Engineer: The target is a galectin from Bacillaceae, and the binder is a 70-residue three-helix miniprotein. I'd like to go through the changes to it one mutant at a time.
Target sequence: MNTYRIQFQSVWEKTMADDQKEKFTRIVSALPFTENQLTTKAVISNYKDNGGFVVTVLLNNGYPDSLHINQAYIKVTNSDDTLIAEGRFKPNLIINPHCSQPWSFVFSKEMVIHWNEALHQLNINVEVLNDD
Starting binder sequence: QNSSSNSDFDLSDAQLVSLLEAIVLFAESEEELSEALRRFIRFFAENGMPPEEAEYAIRLFIREFRRINQ

Backbone model:
């Protein structure tokens, strides 16, 4: 039976509060394992006073090999299918096999499509756009 | 003698912003933000980060905190 292992980047591990890290760990332990694909889980989000939007997600690598995400197109939708924000990012991530890694996507105000909606159970779509 | 040894310090701006935004999202008080900043500084000290890079990271943290909370 496969499960995800939480893999904090070193700076995350050393700087986040224990109760915040525990929240990530609980979420990861409850995730259904999905073989041979990248899946996501939104952990926390908010609209910013400057008009932007931020979401911290878990990126779950169901592949048996390291997953490289150099560039990605990200779409955030609410549970009612409302498009909240979208855009292109260059996170340059490497996620170890069967690991879940936290990351925050920060959308500028120009990337926000819908403002002030009640946010429930966000869906994060990740389209990996690695070159070559 | 000339082998590379500082790979643990290769933090990109994206990694720093990603972490700082998560910290701001979770924080429920100024006390929690201050505690996170102290841990952030300690991380740099424990990993032998050059003072110039530590100063840059601290300035980035403060700038992002002000931008988000103002």
């Amino acid at each position: 039976m496969n499960t995800y292992r939480i893999q904090f980047q070193s700076v995350w591990e050393k700087t986040m509060a224990d109760d915040q890290k525990e929240k990530f760990t609980r979420i990861v332990s409850a995730l259904p394992f999905t073989e041979n694909q990248l899946t996501t889980k939104a952990v926390i989000s908010n609209y910013k006073d400057n008009g932007g939007f931020v979401v911290t997600v878990l990126l779950n690598n169901g592949y048996p090999d390291s997953l490289h995400i150099n560039q990605a197109y990200i779409k955030v939708t609410n549970s009612d299918d409302t498009l909240i924000a979208e855009g292109r990012f260059k996170p340059n991530l490497i996620i170890n096999p069967h690991c879940s890694q936290p990351w925050s996507f920060v959308f500028s105000k120009e990337m926000v499509i819908h403002w002030n909606e009640a946010l429930h159970q966000l869906n994060i779509n990740v389209e990996v756009l690695n070159d070559d | 003698q000339n082998s590379s040894s500082n790979s643990d310090f290769d933090l990109s701006d994206a990694q720093l912003v990603s972490l700082l935004e998560a910290i701001v999202l979770f924080a429920e008080s100024e006390e929690e933000l201050s505690e996170a900043l102290r841990r952030f500084i300690r991380f740099f000290a424990e990993n032998g980060m050059p003072p110039e890079e530590a100063e840059y990271a601290i300035r980035l943290f403060i700038r992002e905190f002000r931008r988000i909370n103002q």
How does the starting design sit?

Analyst: Every structure and every binding outcome we discuss is computed; nothing here has been measured. In the model, the binder's first helix does most of the work. Leu19 lies on the target's Val11 and Trp12, while Ala14, Gln15 and Ser18 lean on Trp103. Further along, Glu21 forms a salt bridge with the target's Lys48, Leu25 covers Ile44, Ser45, Asn46 and Val54, and Phe26 nestles among Met16, Gln20, Lys23, Phe24 and Ile44. From the second helix, Arg39 rests on Thr15 and Ala17, and Phe43 on Val11, Lys14 and Thr15. I'll call the best design so far the parent.

Engineer: Start with L19Q plus R39K, one mutation on each of those helices. Does this mutant bind better or worse than the parent?

Analyst: Far worse, by prediction, so the parent stays. Leu19 gives up a greasy side chain over Val11 and Trp12 for a polar one, and Arg39 becomes a lysine, still positive. The model finds no trustworthy placement for the mutant, so the contacts can't say which mutation hurts, or why.

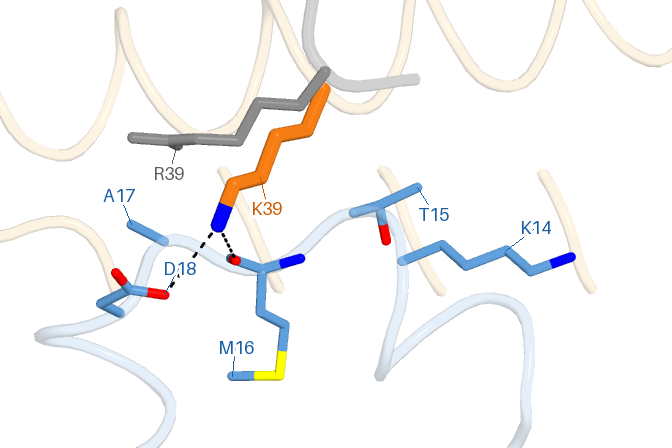
Close-up of R39K, old side chain gray and new one orange, near the target's Thr15, Ala17 and Asp18 in blue. The close-ups each come from a single predicted structure, whose polar contacts are dashed; only those that persist from model to model count as bonds in the text.

Engineer: How is binding affected by L19Q with L25Q, both on the first helix?

Analyst: Negatively, the predictions say, and the parent is kept. Leu25 had been covering Ile44, Ser45, Asn46 and Val54. Both mutations swap a greasy side chain for a polar one, but again there is no reliable pose, so the cause stays open.

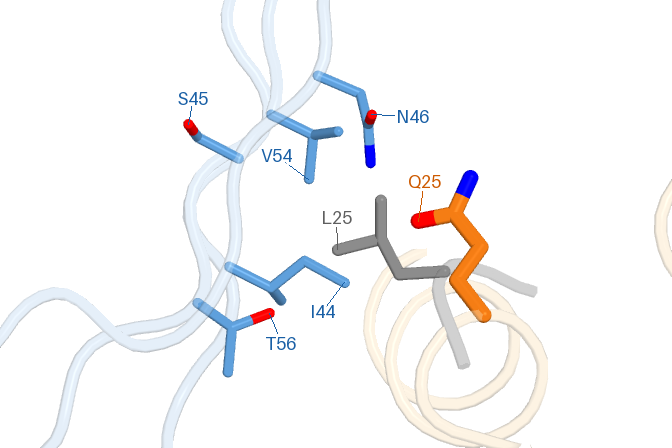
Close-up of L25Q near the target's Ile44, Ser45, Asn46 and Val54.

Engineer: Is S5L with E32Q deleterious? Ser5 is in the leading loop and Glu32 in the second helix.

Analyst: Yes, predicted deleterious; the parent stands. Position 5 has no steady contact before or after. Glu32 had none either, yet Gln32 gains a hydrogen bond to the target's Asp19, and Glu64 gains a salt bridge with Lys48. Those gains don't explain the poorer result.

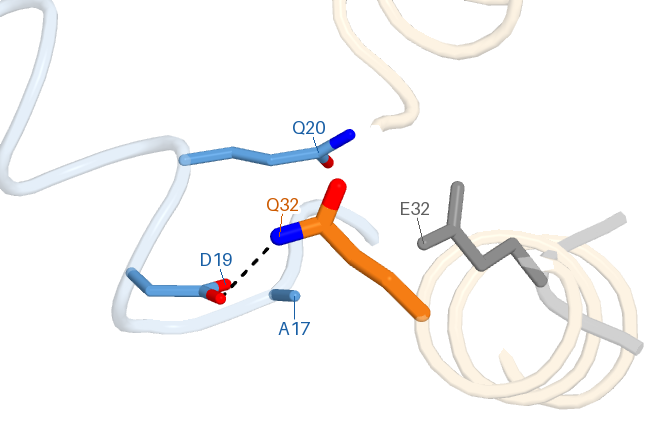
Close-up of E32Q near the target's Ala17, Asp19 and Gln20.

Engineer: Does F26Y with F40A reduce affinity? That changes two aromatic residues, one on each of the first two helices.

Analyst: Yes, predicted affinity drops a long way, and the parent remains. Phe26 sits in a largely greasy pocket around Phe24 and Ile44, whereas Phe40 only grazes Thr15. Tyrosine's added hydroxyl may be unwelcome in that pocket, but the mutant has no dependable pose and F40A could share the blame.

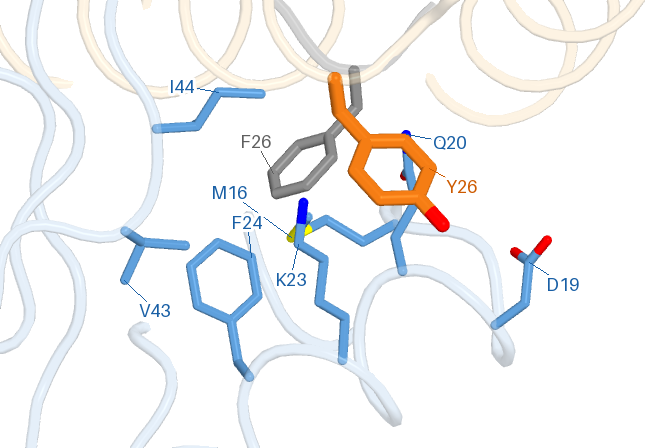
Close-up of F26Y near the target's Met16, Gln20, Phe24 and Ile44.

Engineer: Next, A22G, A36V and R39K together. Would the binder hold the target more firmly?

Analyst: Yes, more firmly, according to the predictions, and this mutant becomes the parent. Lys39 keeps its place on Thr15, forms a salt bridge with the target's Asp18 and hydrogen-bonds to the backbone of Met16, despite sitting near the like-charged Lys21. Val36 now touches Ala17, and the backbone of Gly22 hydrogen-bonds to Ser104, while Ala14 lets go of Trp103. A positive side chain beside Asp18 plausibly helps, though the three mutations can't be separated.

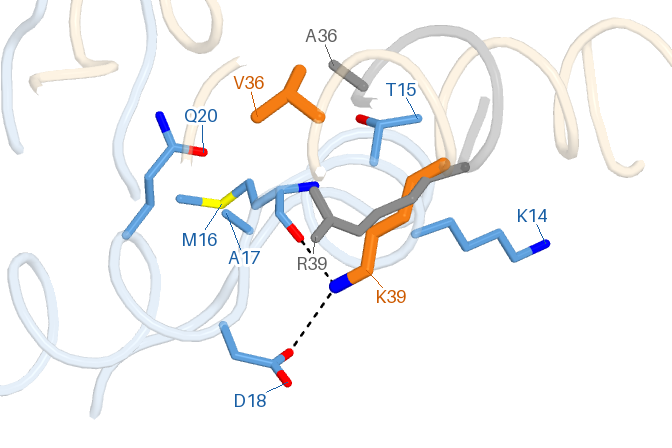
Close-up of R39K and A36V near the target's Thr15, Met16, Ala17 and Asp18.

Engineer: Now F26L with F40Y. Better or worse than the parent?

Analyst: Worse, by prediction, and the parent is unchanged. In this parent, Phe26 lies against Gln20, Lys23, Phe24 and Val43. Leu26 keeps Gln20 and Phe24 and picks up Ile44, but loses Lys23 and Val43. Tyr40 grazes Thr15 just as Phe40 did. The likely reason is that leucine has no aromatic ring to fill the pocket.

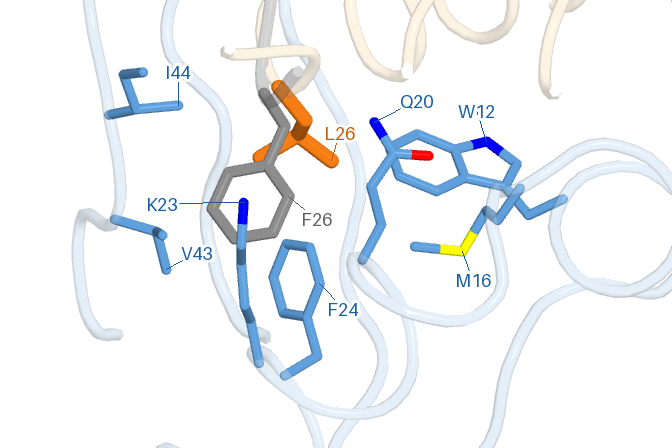
Close-up of F26L near the target's Gln20, Lys23, Phe24, Val43 and Ile44.

Engineer: How is binding affected by L25A, F26L and E35D?

Analyst: Negatively, in the predictions, so the parent holds. Leu25 had covered Ile44, Ser45 and Val54, and Ala25 only brushes Ile44. Leu26 still reaches Gln20 and Phe24, and Asp35 repeats the contacts of Glu35 with Ala17 and Asp18. Alanine is probably too small to cover the strand residues, although F26L may contribute.

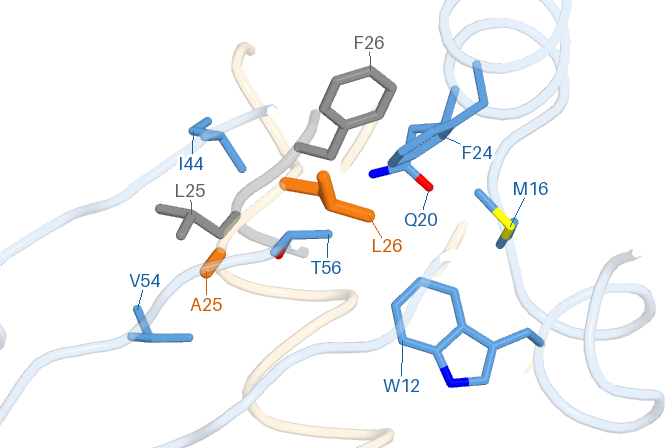
Close-up of F26L and L25A near the target's Gln20, Phe24, Ile44 and Val54.

Engineer: L19Q comes back, this time with E32Q. Is the pair deleterious?

Analyst: No, it is predicted to be advantageous, and it gives us a new parent. Gln19 stays on Val11 and Trp12, adds Trp103 and Ser104, and hydrogen-bonds to Trp12 and to the backbone of Ser104. Gln32 still lies on Ala17 and Asp19; it loses Glu32's salt bridge with Lys23, but also its negative charge beside Asp19. My inference is that glutamine suits position 19 because it can both pack and hydrogen-bond, though E32Q may share the credit.

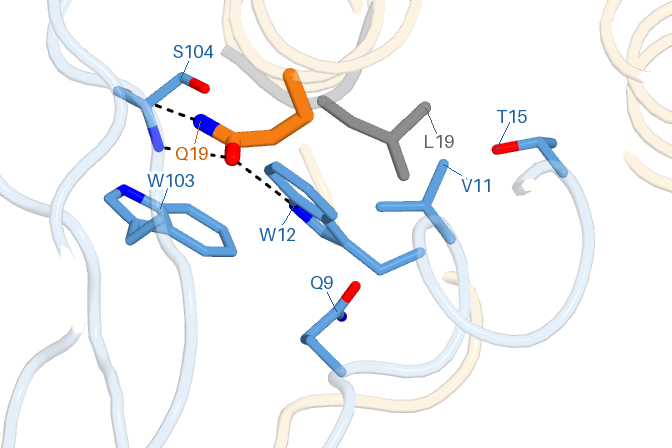
Close-up of L19Q near the target's Val11, Trp12, Trp103 and Ser104.

Engineer: Does the set E21Q, I23M, L25M and R63K reduce affinity?

Analyst: Yes, predicted affinity falls, and the parent stays. Gln21 touches Val54 but loses Glu21's salt bridge with Lys48. Met23 and Met25 largely keep their predecessors' contacts, around Trp12 and Met16 for one and Ile44 to Asn46 for the other. Lys63 loses a faint touch on Asp49, while Arg67 gains a salt bridge there. The lost charge pairing at Lys48 is a reasonable suspect, but not an isolated one.

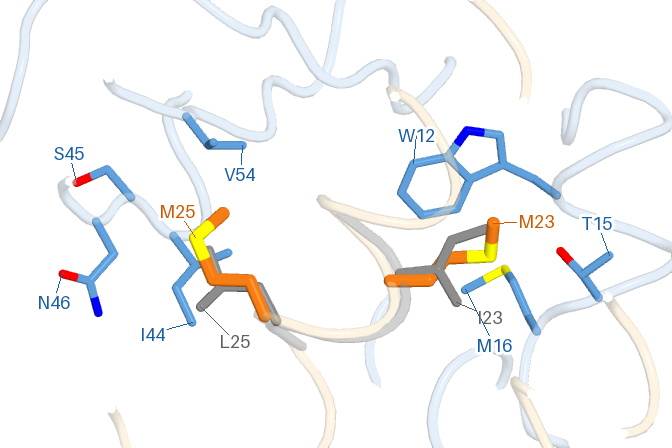
Close-up of I23M and L25M near the target's Trp12, Met16, Ile44, Ser45 and Asn46.

Engineer: L25Q again, now with I68L in the third helix. Would this mutant hold on more firmly?

Analyst: No, about as firmly as before, as predicted, so the parent is kept. Gln25 only skims Ile44, Ser45, Asn46 and Val54, where Leu25 sat snugly on the first three. Residue 68 has no steady contact either way. Glutamine is long enough to stay near the strands, which may be why little is lost.

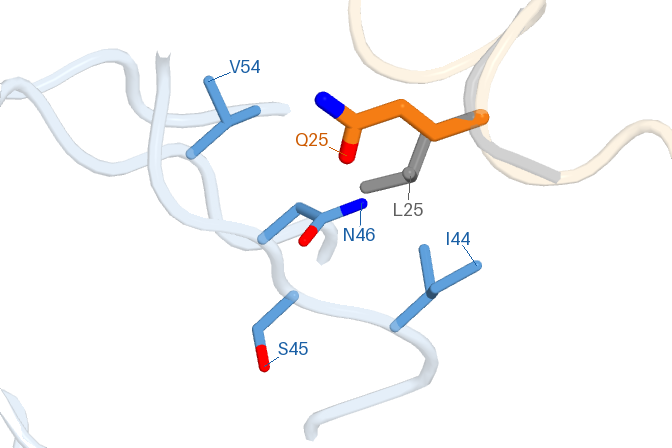
Close-up of L25Q near the target's Ile44, Ser45, Asn46 and Val54.

Engineer: What about N6L and F9L, both in the leading loop? Better or worse?

Analyst: Neither; the prediction is about the same, and the parent remains. Position 6 makes no steady contact. Phe9 grazes Ser10 and Lys14, and Leu9 grazes Gln9 instead. With so little contact to begin with, there is probably little to lose.

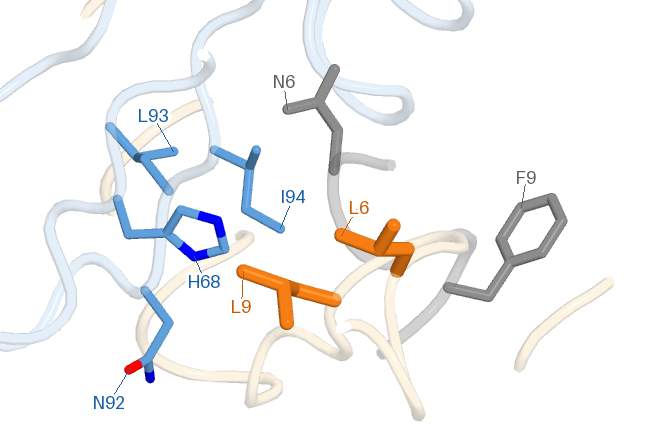
Close-up of F9L and N6L, the old binder laid onto the new pose, with the target's His68, Asn92, Leu93 and Ile94.

Engineer: How is binding affected by N6E with Q32S?

Analyst: It isn't, really, in the predictions; the parent stands. Glu6 still touches nothing steadily. Ser32 trades Gln32's packing on Ala17 and Asp19 for a hydrogen bond to Asp19. Both side chains are polar and uncharged, which may be why the swap is tolerated.

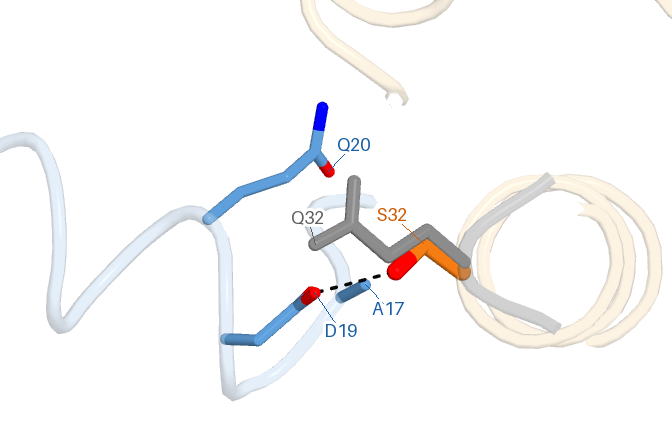
Close-up of Q32S near the target's Ala17, Asp19 and Gln20.

Engineer: Is the group Q19I, E35N, V36D and E46Y deleterious?

Analyst: Yes, strongly so by prediction, and the parent is retained. The model offers no pose worth trusting. In the parent, Gln19 holds Trp12 and Ser104, Glu35 hydrogen-bonds to the backbone of the target's Asp18, Val36 covers Ala17, and Glu46 touches nothing steadily. Isoleucine's side chain can't replace Gln19's hydrogen bonds, which may be part of the problem, but the four mutations are entangled.

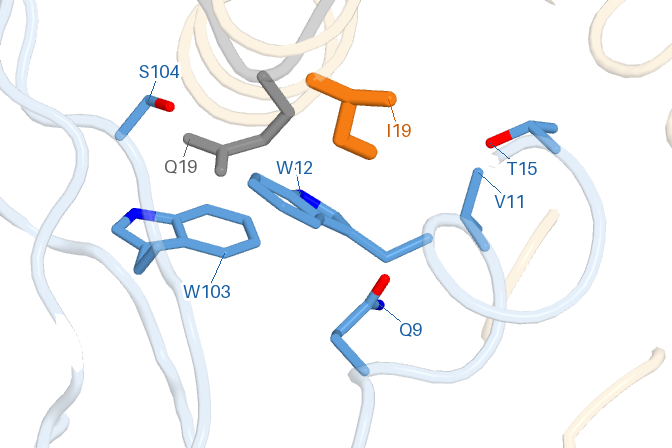
Close-up of Q19I near the target's Val11, Trp12, Trp103 and Ser104.

Engineer: Does the set N2S, D13A, S18D and I68L reduce affinity?

Analyst: No, predicted affinity increases, and this mutant is the new parent. Yet the contacts hardly move: positions 2, 13 and 68 have no steady ones before or after, and Asp18 touches Val106 as Ser18 did. Leu11 even loses Gln9. The contacts don't explain the gain, and no single mutation can claim it.

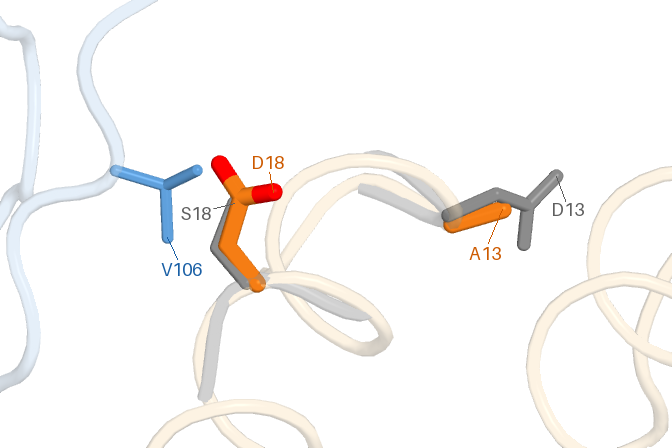
Close-up of S18D and D13A near the target's Val106.

Engineer: Now D18I, K39M, F43Y and R63Q. Would the binder hold more firmly?

Analyst: No, far less firmly, the predictions say, so the parent stays. Met39 still rests on Thr15 but loses Lys39's salt bridge with the target's Asp18 and its hydrogen bond to the backbone of Met16. Ile18 keeps Val106, Tyr43 keeps its neighbors and adds Ser10, and residue 63 touches nothing steadily. Methionine's lack of charge is the likeliest culprit, though not a proven one.

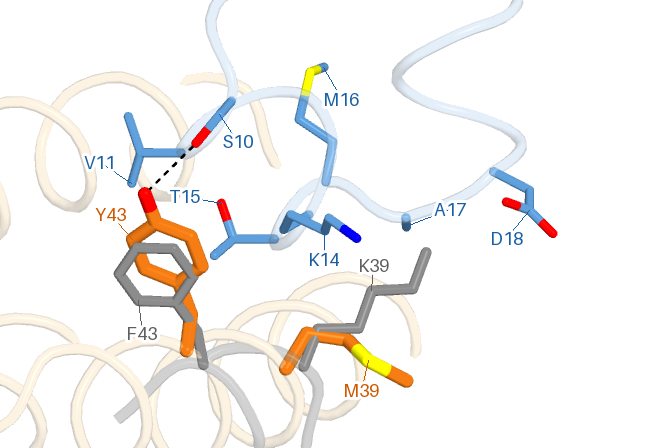
Close-up of F43Y and K39M near the target's Val11, Lys14, Thr15, Met16 and Asp18.

Engineer: E21I, L25Q and F43L: better or worse than the parent?

Analyst: Worse, by prediction, and the parent is kept. Ile21 packs against Val54 and Val106 but gives up the salt bridge with Lys48. Gln25 keeps Ile44 and hydrogen-bonds to Asn46, and Leu43 loses Lys14. Since L25Q was roughly neutral earlier when paired with I68L, suspicion falls more on the other two, perhaps on the lost charge pairing.

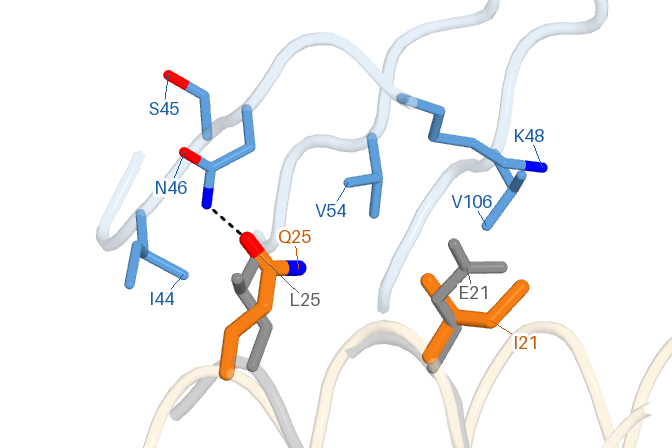
Close-up of L25Q and E21I near the target's Ile44, Asn46, Lys48, Val54 and Val106.

Engineer: And how is binding affected by Q19N, F26K and R63L?

Analyst: Very negatively, in the predictions, and the parent is unchanged. There is no credible pose to inspect. Asn19 is shorter than Gln19, and Lys26 replaces an aromatic ring that touches Lys23 and Phe24. A positive charge next to Lys23 is probably unwelcome, but the mutations weren't separated.

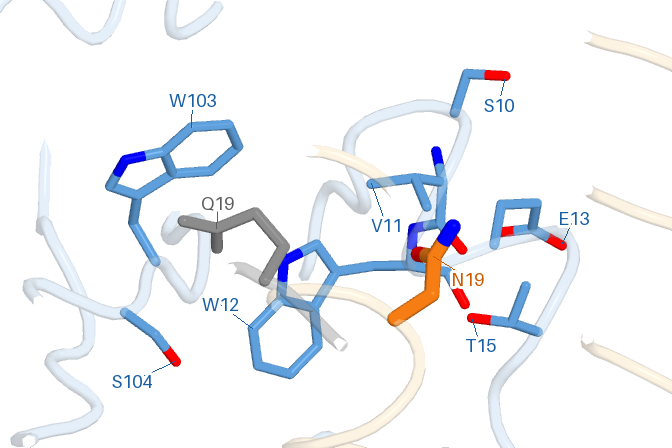
Close-up of Q19N, the variant laid onto the earlier design's pose, near the target's Val11, Trp12, Trp103 and Ser104.

Engineer: Which design comes out on top, then?

Analyst: The mutant that brought in N2S, D13A, S18D and I68L, on top of A22G, A36V, R39K, L19Q and E32Q. It is predicted to bind far better than the starting design, with a confident modelled interface.
Final binder sequence: QSSSSNSDFDLSAAQLVDQLEGIVLFAESEEQLSEVLRKFIRFFAENGMPPEEAEYAIRLFIREFRRLNQ

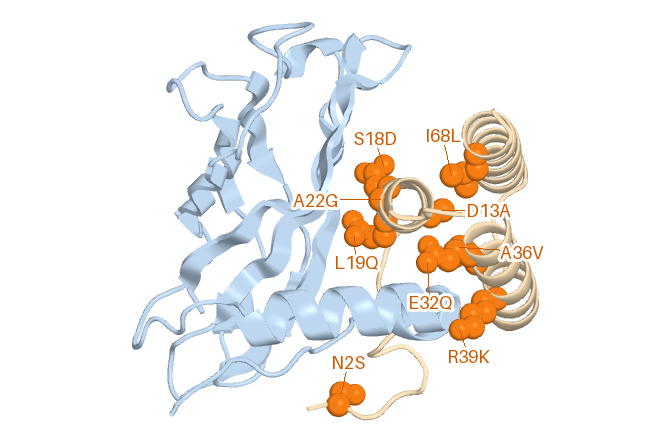
The whole final complex, target pale blue and binder pale orange, with side chains that differ from the start as orange spheres.

Engineer: What does this target want from a binder?

Analyst: The predictions favor a first helix that mixes greasy and polar contacts. Position 26 wants phenylalanine: every mutant with tyrosine, leucine or lysine there fares worse, always alongside other mutations. Position 19 favors glutamine, which bonds with Trp12 and Ser104, though it pays off only in the later background. Position 21 wants a negative charge for Lys48. Position 25 needs reach, so leucine is a safe choice, glutamine may pass and alanine looks too small.

On the second helix, position 39 favors lysine, facing the target's Asp18, though R39K also appears in a failed early pair. Position 32 accepts glutamine or serine in the later designs, near Asp19. Phe43 is best left alone, since its replacements came only in poorer mutants, without being isolated.

What to avoid is losing the charge partners of Lys48 and Asp18, putting a positive charge beside Lys23, or shrinking the side chains that cover the strands. The gain that came with S18D remains unexplained, so it makes a weak rule.